The target was a tetratricopeptide repeat protein from Actinomycetes.

Target sequence: MLLWPIRWRTPRAAIDLGDRLSSRGDLDGALRAFQRAMDSNDYHCRPGGAWWMANLLKRQGDRDAAQACYQRAIDSRHEAWAPRAATDLADMLIEQGHTAMACSYYQLAITYGDPANPDSIWARRAQERLDALLARPDD

Starting nanobody, numbered sequentially along the chain: EVQLVESGGGLVQTGDSLRLSCAASGSISSFDLTAWFRQAPGKQRELVARVDNLGRTNYADFAKVRFTISRDTAKQTVYLQMSSLRPEDTAVYYCAVLKDFSLYWGQGTQVTVSS

A model of the two together, with the target as the first chain:
């Protein structure tokens, strides 16, 4: 009986593994799995892995590293992941009191998405949040 | 830093038209967002109209038919053309700009619509 070595996992499988490991508390394992997806050539899983890693780093309180990973997903210009990552980064910046920066990332989500398209839920959400921020008195 | 100066406000009568101007100290084509807001006495500030760096516009419901936002890149000026003015349009009108992760506001221009 031949024992085959463990071969390369697909980028999608790496994301799924990372999610399972995170849910079980193996955070170092989860980060390594998401990094594999981010290092792949897969058009969808590369920015998707960046988004998953950013969320995990944010939960661990590493906001600088989280922002860098969100930015990788944003820079991909992926039609779904870029608007989503920009919206989530803006939300995180609001929690930190960085309102002007958050407004700029909400506007990026709007620019890369199309809020008139009903399927562009993240662009529409970003527009709603930007409008609310700009309507408030100066803070 | 971007400096913004609004002008064109004043006292007008119901049904009149008025054009507000927002002169900018920088290239308006590089702004991520340019918007007009207004604030009536005792009310919260509210969006009137916006234009992004792709030229896409969005309007508040009260403004969709009567107001038009536009840009003149030769004069580095953003306009708000207001028509069919009503007493409810009485407010201080502000321009706002997002550029390079910063938000800038003008000082505002008063529009008063008499019945």
């Amino acid at each position: 009986m031949l024992l085959w070595p463990i071969r390369w996992r697909t980028p999608r499988a790496a994301i799924d593994l990372g999610d399972r490991l995170s849910s079980r508390g193996d955070l170092d394992g989860a980060l390594r799995a998401f990094q594999r997806a981010m290092d792949s050539n897969d058009y969808h899983c590369r920015p998707g892995g960046a988004w998953w890693m950013a969320n995990l780093l944010k939960r661990q309180g590493d906001r600088d590293a989280a922002q860098a990973c969100y930015q990788r997903a944003i820079d991909s210009r992926h039609e779904a992941w870029a608007p989503r990552a920009a919206t989530d980064l803006a939300d995180m910046l609001i929690e930190q009191g960085h309102t002007a920066m958050a407004c700029s990332y909400y506007q990026l989500a709007i620019t890369y998405g199309d809020p008139a398209n009903p399927d562009s839920i993240w662009a529409r959400r970003a527009q709603e949040r930007l409008d609310a921020l700009l309507a408030r008195p100066d803070d | 830093e971007v400096q913004l100066v609004e002008s064109g406000g004043g006292l007008v009568q119901t049904g009149d038209s008025l054009r507000l101007s927002c002169a900018a100290s920088g290239s308006i084509s590089s702004f991520d967002l340019t918007a007009w807001f207004r604030q009536a006495p005792g009310k919260q500030r509210e969006l009137v109209a916006r234009v992004d760096n792709l030229g896409r516009t969005n309007y508040a419901d009260f403004a969709k038919v009567r107001f038009t936002i536009s840009r003149d890149t030769a004069k580095q000026t953003v306009y708000l053309q207001m028509s069919s003015l009503r007493p409810e349009d009485t407010a201080v009108y502000y321009c706002a700009v997002l550029k390079d992760f910063s938000l800038y506001w003008g000082q505002g221009t008063q529009v008063t619509v008499s019945s």

All structures and binding effects described here were computed, not measured, and may be mistaken.

## Design 1: positions 33 and 58

It seemed from the prediction that L to S at position 33, together with N to L at position 58, left affinity for the target lower. In the starting nanobody, L33 of CDR1 lay against target Q107, while N58 of CDR2 only grazed target Q127. The variant could not be placed reliably on the target. Shrinking leucine to serine may have removed useful packing, but the effects of the two replacements could not be separated. The starting nanobody remained the current lead.

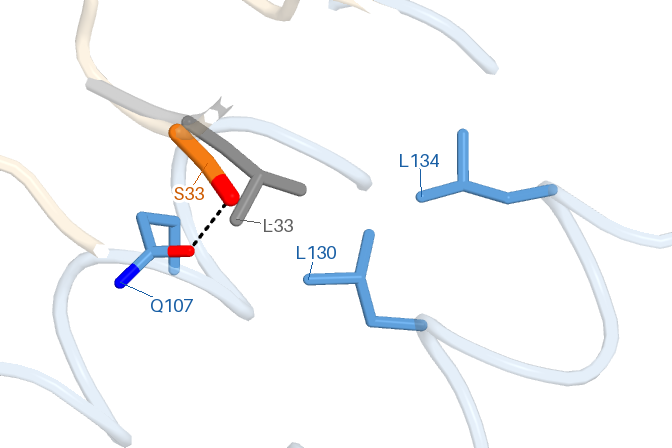
L to S at position 33, with the old side chain in gray, the new one in orange and target Q107, L130 and L134 in blue. Each close-up shows one of several predicted models, with close polar atoms joined by dashes; the discussion ignores those that don't recur across predictions.

## Design 2: position 98

The replacement of L to I at position 98 boosted predicted affinity. This CDR3 leucine had rested on target C103, whereas isoleucine reached target S104 and L130 as well. Nearby, binder F101 gained a backbone hydrogen bond to target S104 and lost its packing against target M101. Isoleucine is the same size as leucine but branches nearer the backbone, so the gain probably came from a better fit to the helical surface. This design became the current lead.

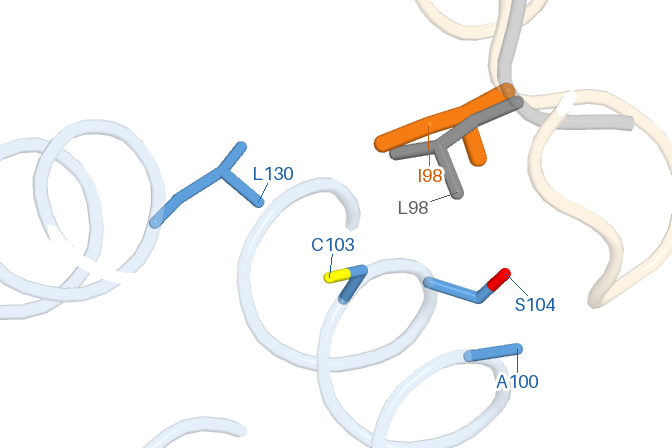
L to I at position 98, beside target A100, C103, S104 and L130.

## Design 3: position 50

The modelled consequence of R to Y at position 50 was greatly weakened binding. R50, in CDR2, had formed a salt bridge with target D131. Tyrosine can donate a hydrogen bond but has no positive charge to pair with a carboxylate, a likely reason why no dependable complex emerged. R50 was retained.

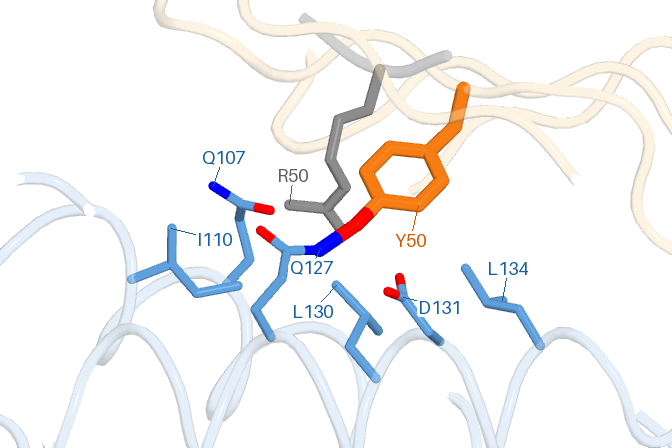
R to Y at position 50, among target Q107, I110, Q127, L130, D131 and L134.

## Design 4: position 56

For R to G at position 56, computed binding was lower. In the current lead, this CDR2 arginine hydrogen-bonded to the backbone of target I110 and T111, and lay against target D114 in a salt bridge. Glycine has no side chain to supply such contacts and may also have loosened the loop. The variant's placement was uncertain, and it was set aside.

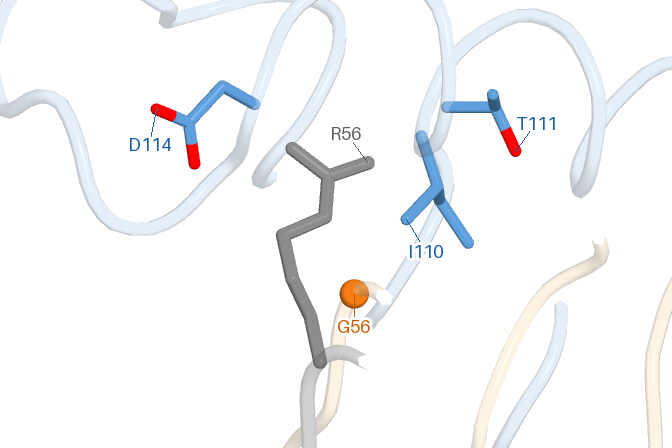
R to G at position 56, with target I110, T111 and D114.

## Design 5: position 54

Predicted affinity after L to F at position 54 stood below that of the current lead. Both side chains packed from CDR2 against target T111, so the contacts did not explain the loss. A rigid aromatic ring may simply have been a poorer match for a small, partly polar threonine. The replacement was dropped.

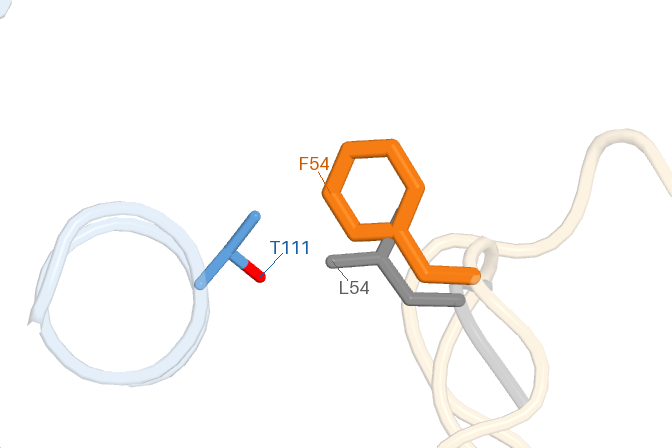
L to F at position 54, next to target T111.

## Design 6: position 56

The variant with R to L at position 56 showed sharply reduced binding in the model. No convincing bound arrangement was found. A leucine side chain can neither donate hydrogen bonds to the backbone of target I110 and T111 nor balance the charge of target D114, which suggested that hydrophobic bulk could not stand in for arginine here. The current lead was unchanged.

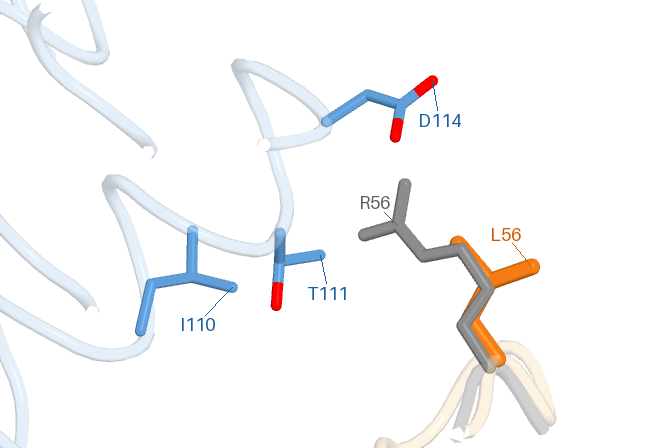
R to L at position 56, shown with target I110, T111 and D114.

## Design 7: positions 53, 56 and 101

Together, N to S at position 53, R to K at position 56 and F to Y at position 101 seemed to leave predicted affinity about where it was. Binder S53 brushed target T111, as asparagine had. Binder Y101 kept the packing against target S104 and Y105 and the backbone hydrogen bond to S104. K56 gave up the arginine's contacts and instead hydrogen-bonded to the backbone of target G113.

Preserving a positive charge at position 56 and a ring at position 101 may have been enough, although opposing effects could also have cancelled. None of the three was carried forward.

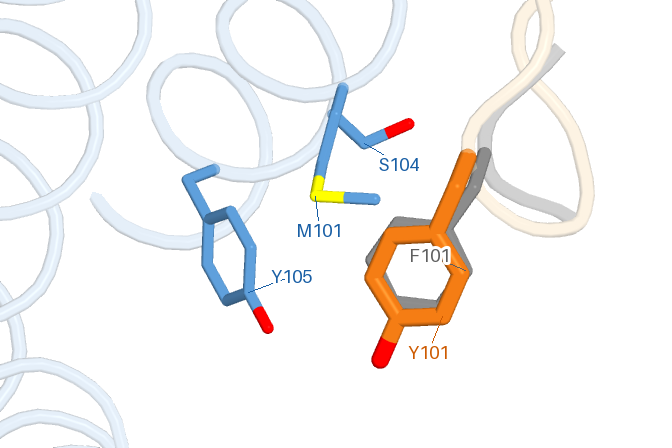
F to Y at position 101, with target M101, S104 and Y105.

## Design 8: position 50

The replacement of R to M at position 50 severely compromised predicted affinity. Methionine is long and flexible like arginine, but cannot form the salt bridge to target D131, and the variant had no well-defined position on the target. Reach without charge was apparently insufficient, and R50 stayed.

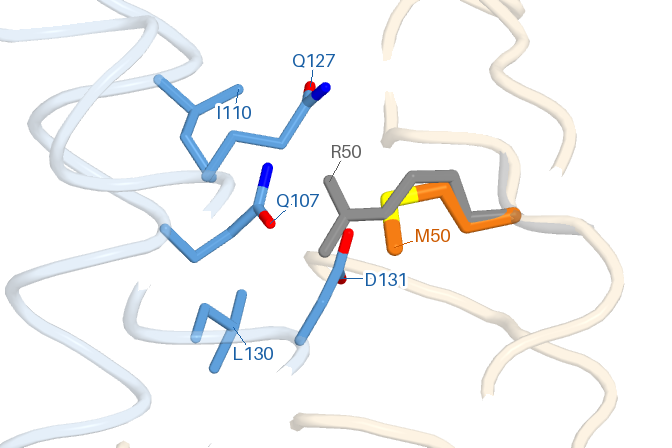
R to M at position 50, overlaid on the current lead's pose, with target Q107, I110, Q127, L130 and D131.

## Design 9: position 56

The expected consequence of R to Y at position 56 was much weaker binding. The arginine's bonds to target I110, T111 and D114 gave way to an unresolved complex. Glycine, leucine and tyrosine had all fared worse here, while the design containing lysine had held level, which pointed to a preference for a flexible, positively charged donor. R56 was kept.

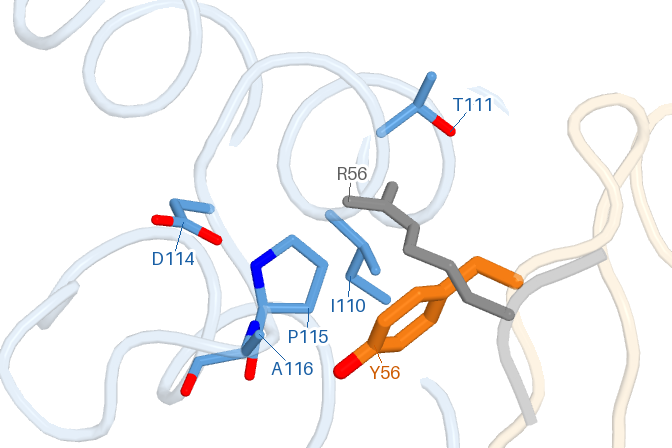
R to Y at position 56, near target I110, T111, D114, P115 and A116.

## Design 10: position 32

For D to G at position 32, modelled binding was lower. This CDR1 aspartate had made only marginal contact with target Q107, and the variant could not be positioned with confidence, so the contacts offered little explanation. Glycine may have made the loop too mobile. The replacement was not adopted.

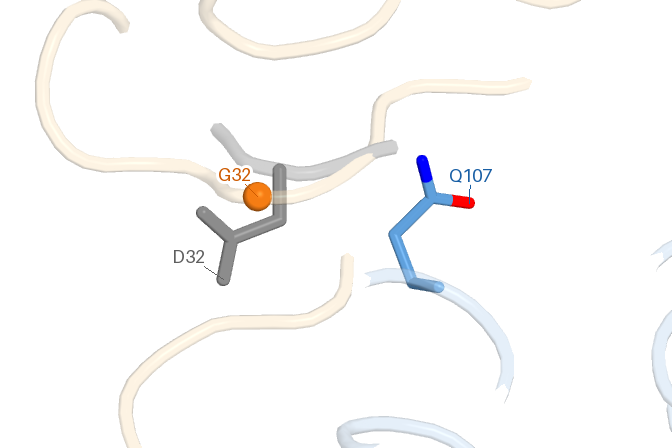
D to G at position 32, beside target Q107.

## Design 11: positions 33, 102 and 103

After L to M at position 33, S to N at position 102 and L to V at position 103, computed affinity stood above that of the current lead. Binder M33 kept the packing against target Q107, and N102 in CDR3 only skimmed target A100 and S104. Binder V103 retained the contact with target L134 and added one with C103, while binder F101 again met target M101.

Broader hydrophobic packing by CDR3 was a plausible cause, though no single replacement could be credited. All three passed into the current lead.

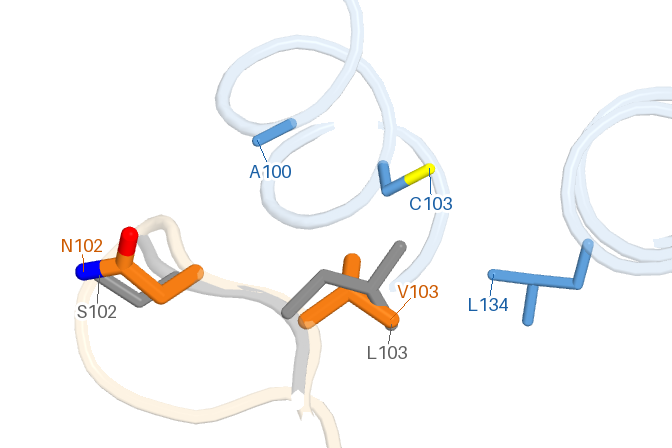
L to V at position 103 and S to N at position 102, with target A100, C103 and L134.

## Design 12: positions 58, 98 and 101

The variant combining N to F at position 58, I to E at position 98 and F to I at position 101 showed greatly reduced predicted binding. In the current lead, N58 hydrogen-bonded to target Q127, I98 sat against target C103, S104 and L130, and F101 covered target M101, S104 and Y105.

The variant gave no trustworthy complex. Placing a carboxylate against a largely nonpolar patch was probably costly, but losing the amide at position 58 or the ring at position 101 could also have contributed. The design was discarded.

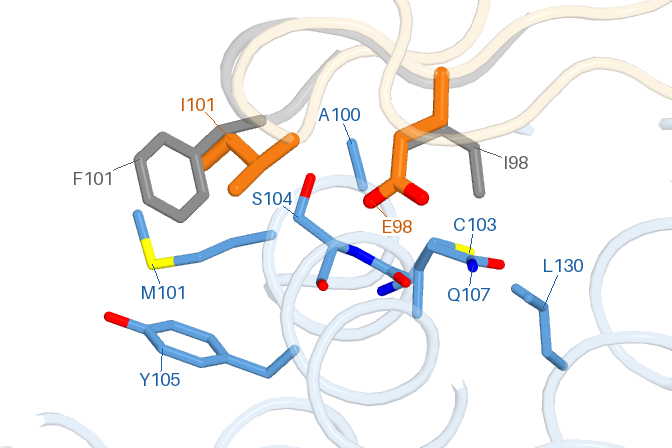
F to I at position 101 and I to E at position 98, overlaid on the current lead's pose, with target A100, M101, C103, S104, Y105, Q107 and L130.

## Design 13: positions 52 and 99

It appeared that D to S at position 52, with K to Y at position 99, left predicted affinity higher. In CDR2, D52 had scarcely reached target Q107 and T111, whereas S52 settled against T111. Neither residue at position 99 of CDR3 made lasting contact with the target. Elsewhere, binder M33, Q44 and R50 gained packing against target L134, A135 and I110, respectively, and binder F101 lost its backbone hydrogen bond to target S104.

A smaller, neutral residue at position 52 may have allowed a closer approach, although an indirect effect of Y99 was also possible. Both replacements were carried forward.

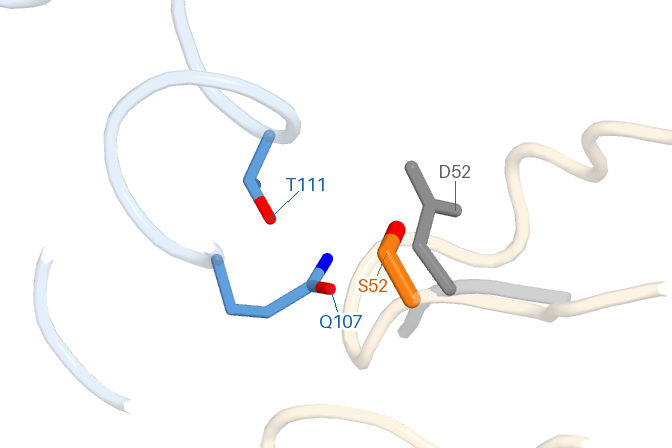
D to S at position 52, with target Q107 and T111.

## Design 14: position 50

The replacement of R to Y at position 50, now made in the updated lead, heavily compromised modelled affinity. R50 had been packing against target I110 as well as pairing with target D131, and tyrosine again left the binding mode undefined. The gains made elsewhere had apparently not made the salt bridge dispensable. The arginine remained.

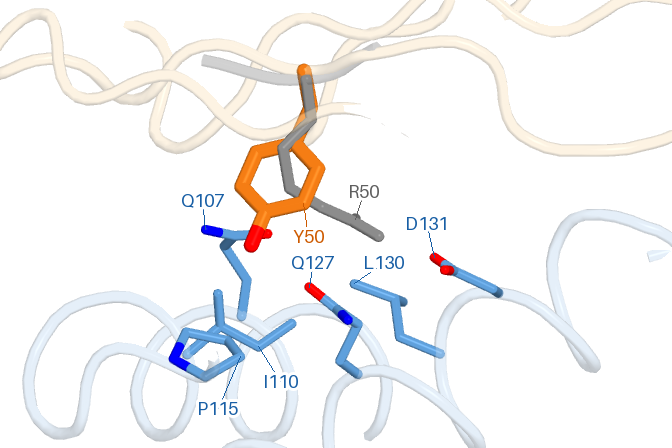
R to Y at position 50, overlaid on the current lead's pose, with target Q107, I110, P115, Q127, L130 and D131.

## Design 15: position 52

The predicted consequence of S to T at position 52 was essentially preserved binding. Serine had packed against target T111, while threonine made only glancing contact with target Q107 and T111. With the hydroxyl conserved, the extra methyl group seemed to be tolerated without adding anything. The current lead kept S52.

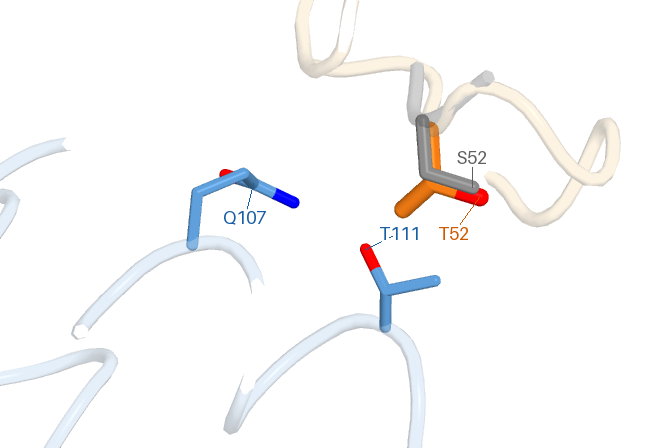
S to T at position 52, beside target Q107 and T111.

## Design 16: position 54

For L to N at position 54, predicted binding was higher. Asparagine kept the packing against target T111 and added a hydrogen bond to its backbone. Binder S52 also gained a hydrogen bond to target Q107, while binder M33 lost its packing against target L134. An amide can satisfy an exposed backbone group, as neither leucine nor phenylalanine can, which may explain why it fared best of the three. This design became the current lead.

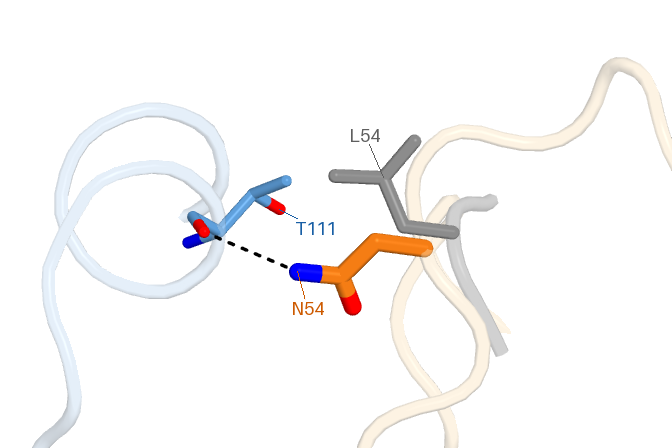
L to N at position 54, next to target T111.

## The final design

Design 16 was the best overall, with a confidently modelled interface and predicted binding far better than that of the starting nanobody. It differed from the start in carrying M33, S52, N54, I98, Y99, N102 and V103.

Final sequence: EVQLVESGGGLVQTGDSLRLSCAASGSISSFDMTAWFRQAPGKQRELVARVSNNGRTNYADFAKVRFTISRDTAKQTVYLQMSSLRPEDTAVYYCAVIYDFNVYWGQGTQVTVSS

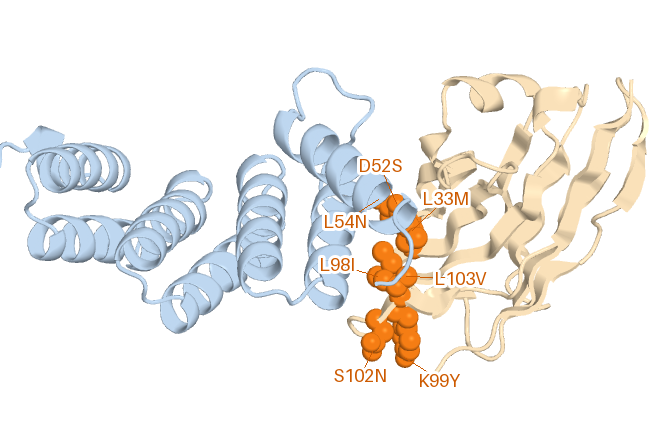
The whole final complex, with the target in pale blue, the binder in pale orange and the side chains that differ from the start as orange spheres.

## What the target wanted from a binder

The predictions favored a polar, positively charged CDR2. Binder R50 paired with target D131, and binder R56 engaged target D114 and the backbone of I110 and T111. Between them, compact neutral residues were preferred: serine or threonine at position 52, near target Q107, and asparagine at position 54, against target T111.

In CDR3 they favored well-fitted hydrophobic side chains: isoleucine at position 98 against target C103, S104 and L130, an aromatic ring at position 101 over target M101, S104 and Y105, and valine at position 103 against target C103 and L134. Binder M33 covered target Q107, although the preferences at positions 33, 101 and 103 rested on combined replacements. The nanobody framework completed the interface, with F37 and W105 on target L134, L47 on target D131, and Q44 and R45 along target L134 to R136.

The predictions argued against uncharged residues at positions 50 and 56, phenylalanine at position 54 and glycine at position 32. Less certainly, because other replacements accompanied them, they also argued against serine at position 33, large hydrophobic residues at position 58, a negative charge at position 98 and loss of the ring at position 101.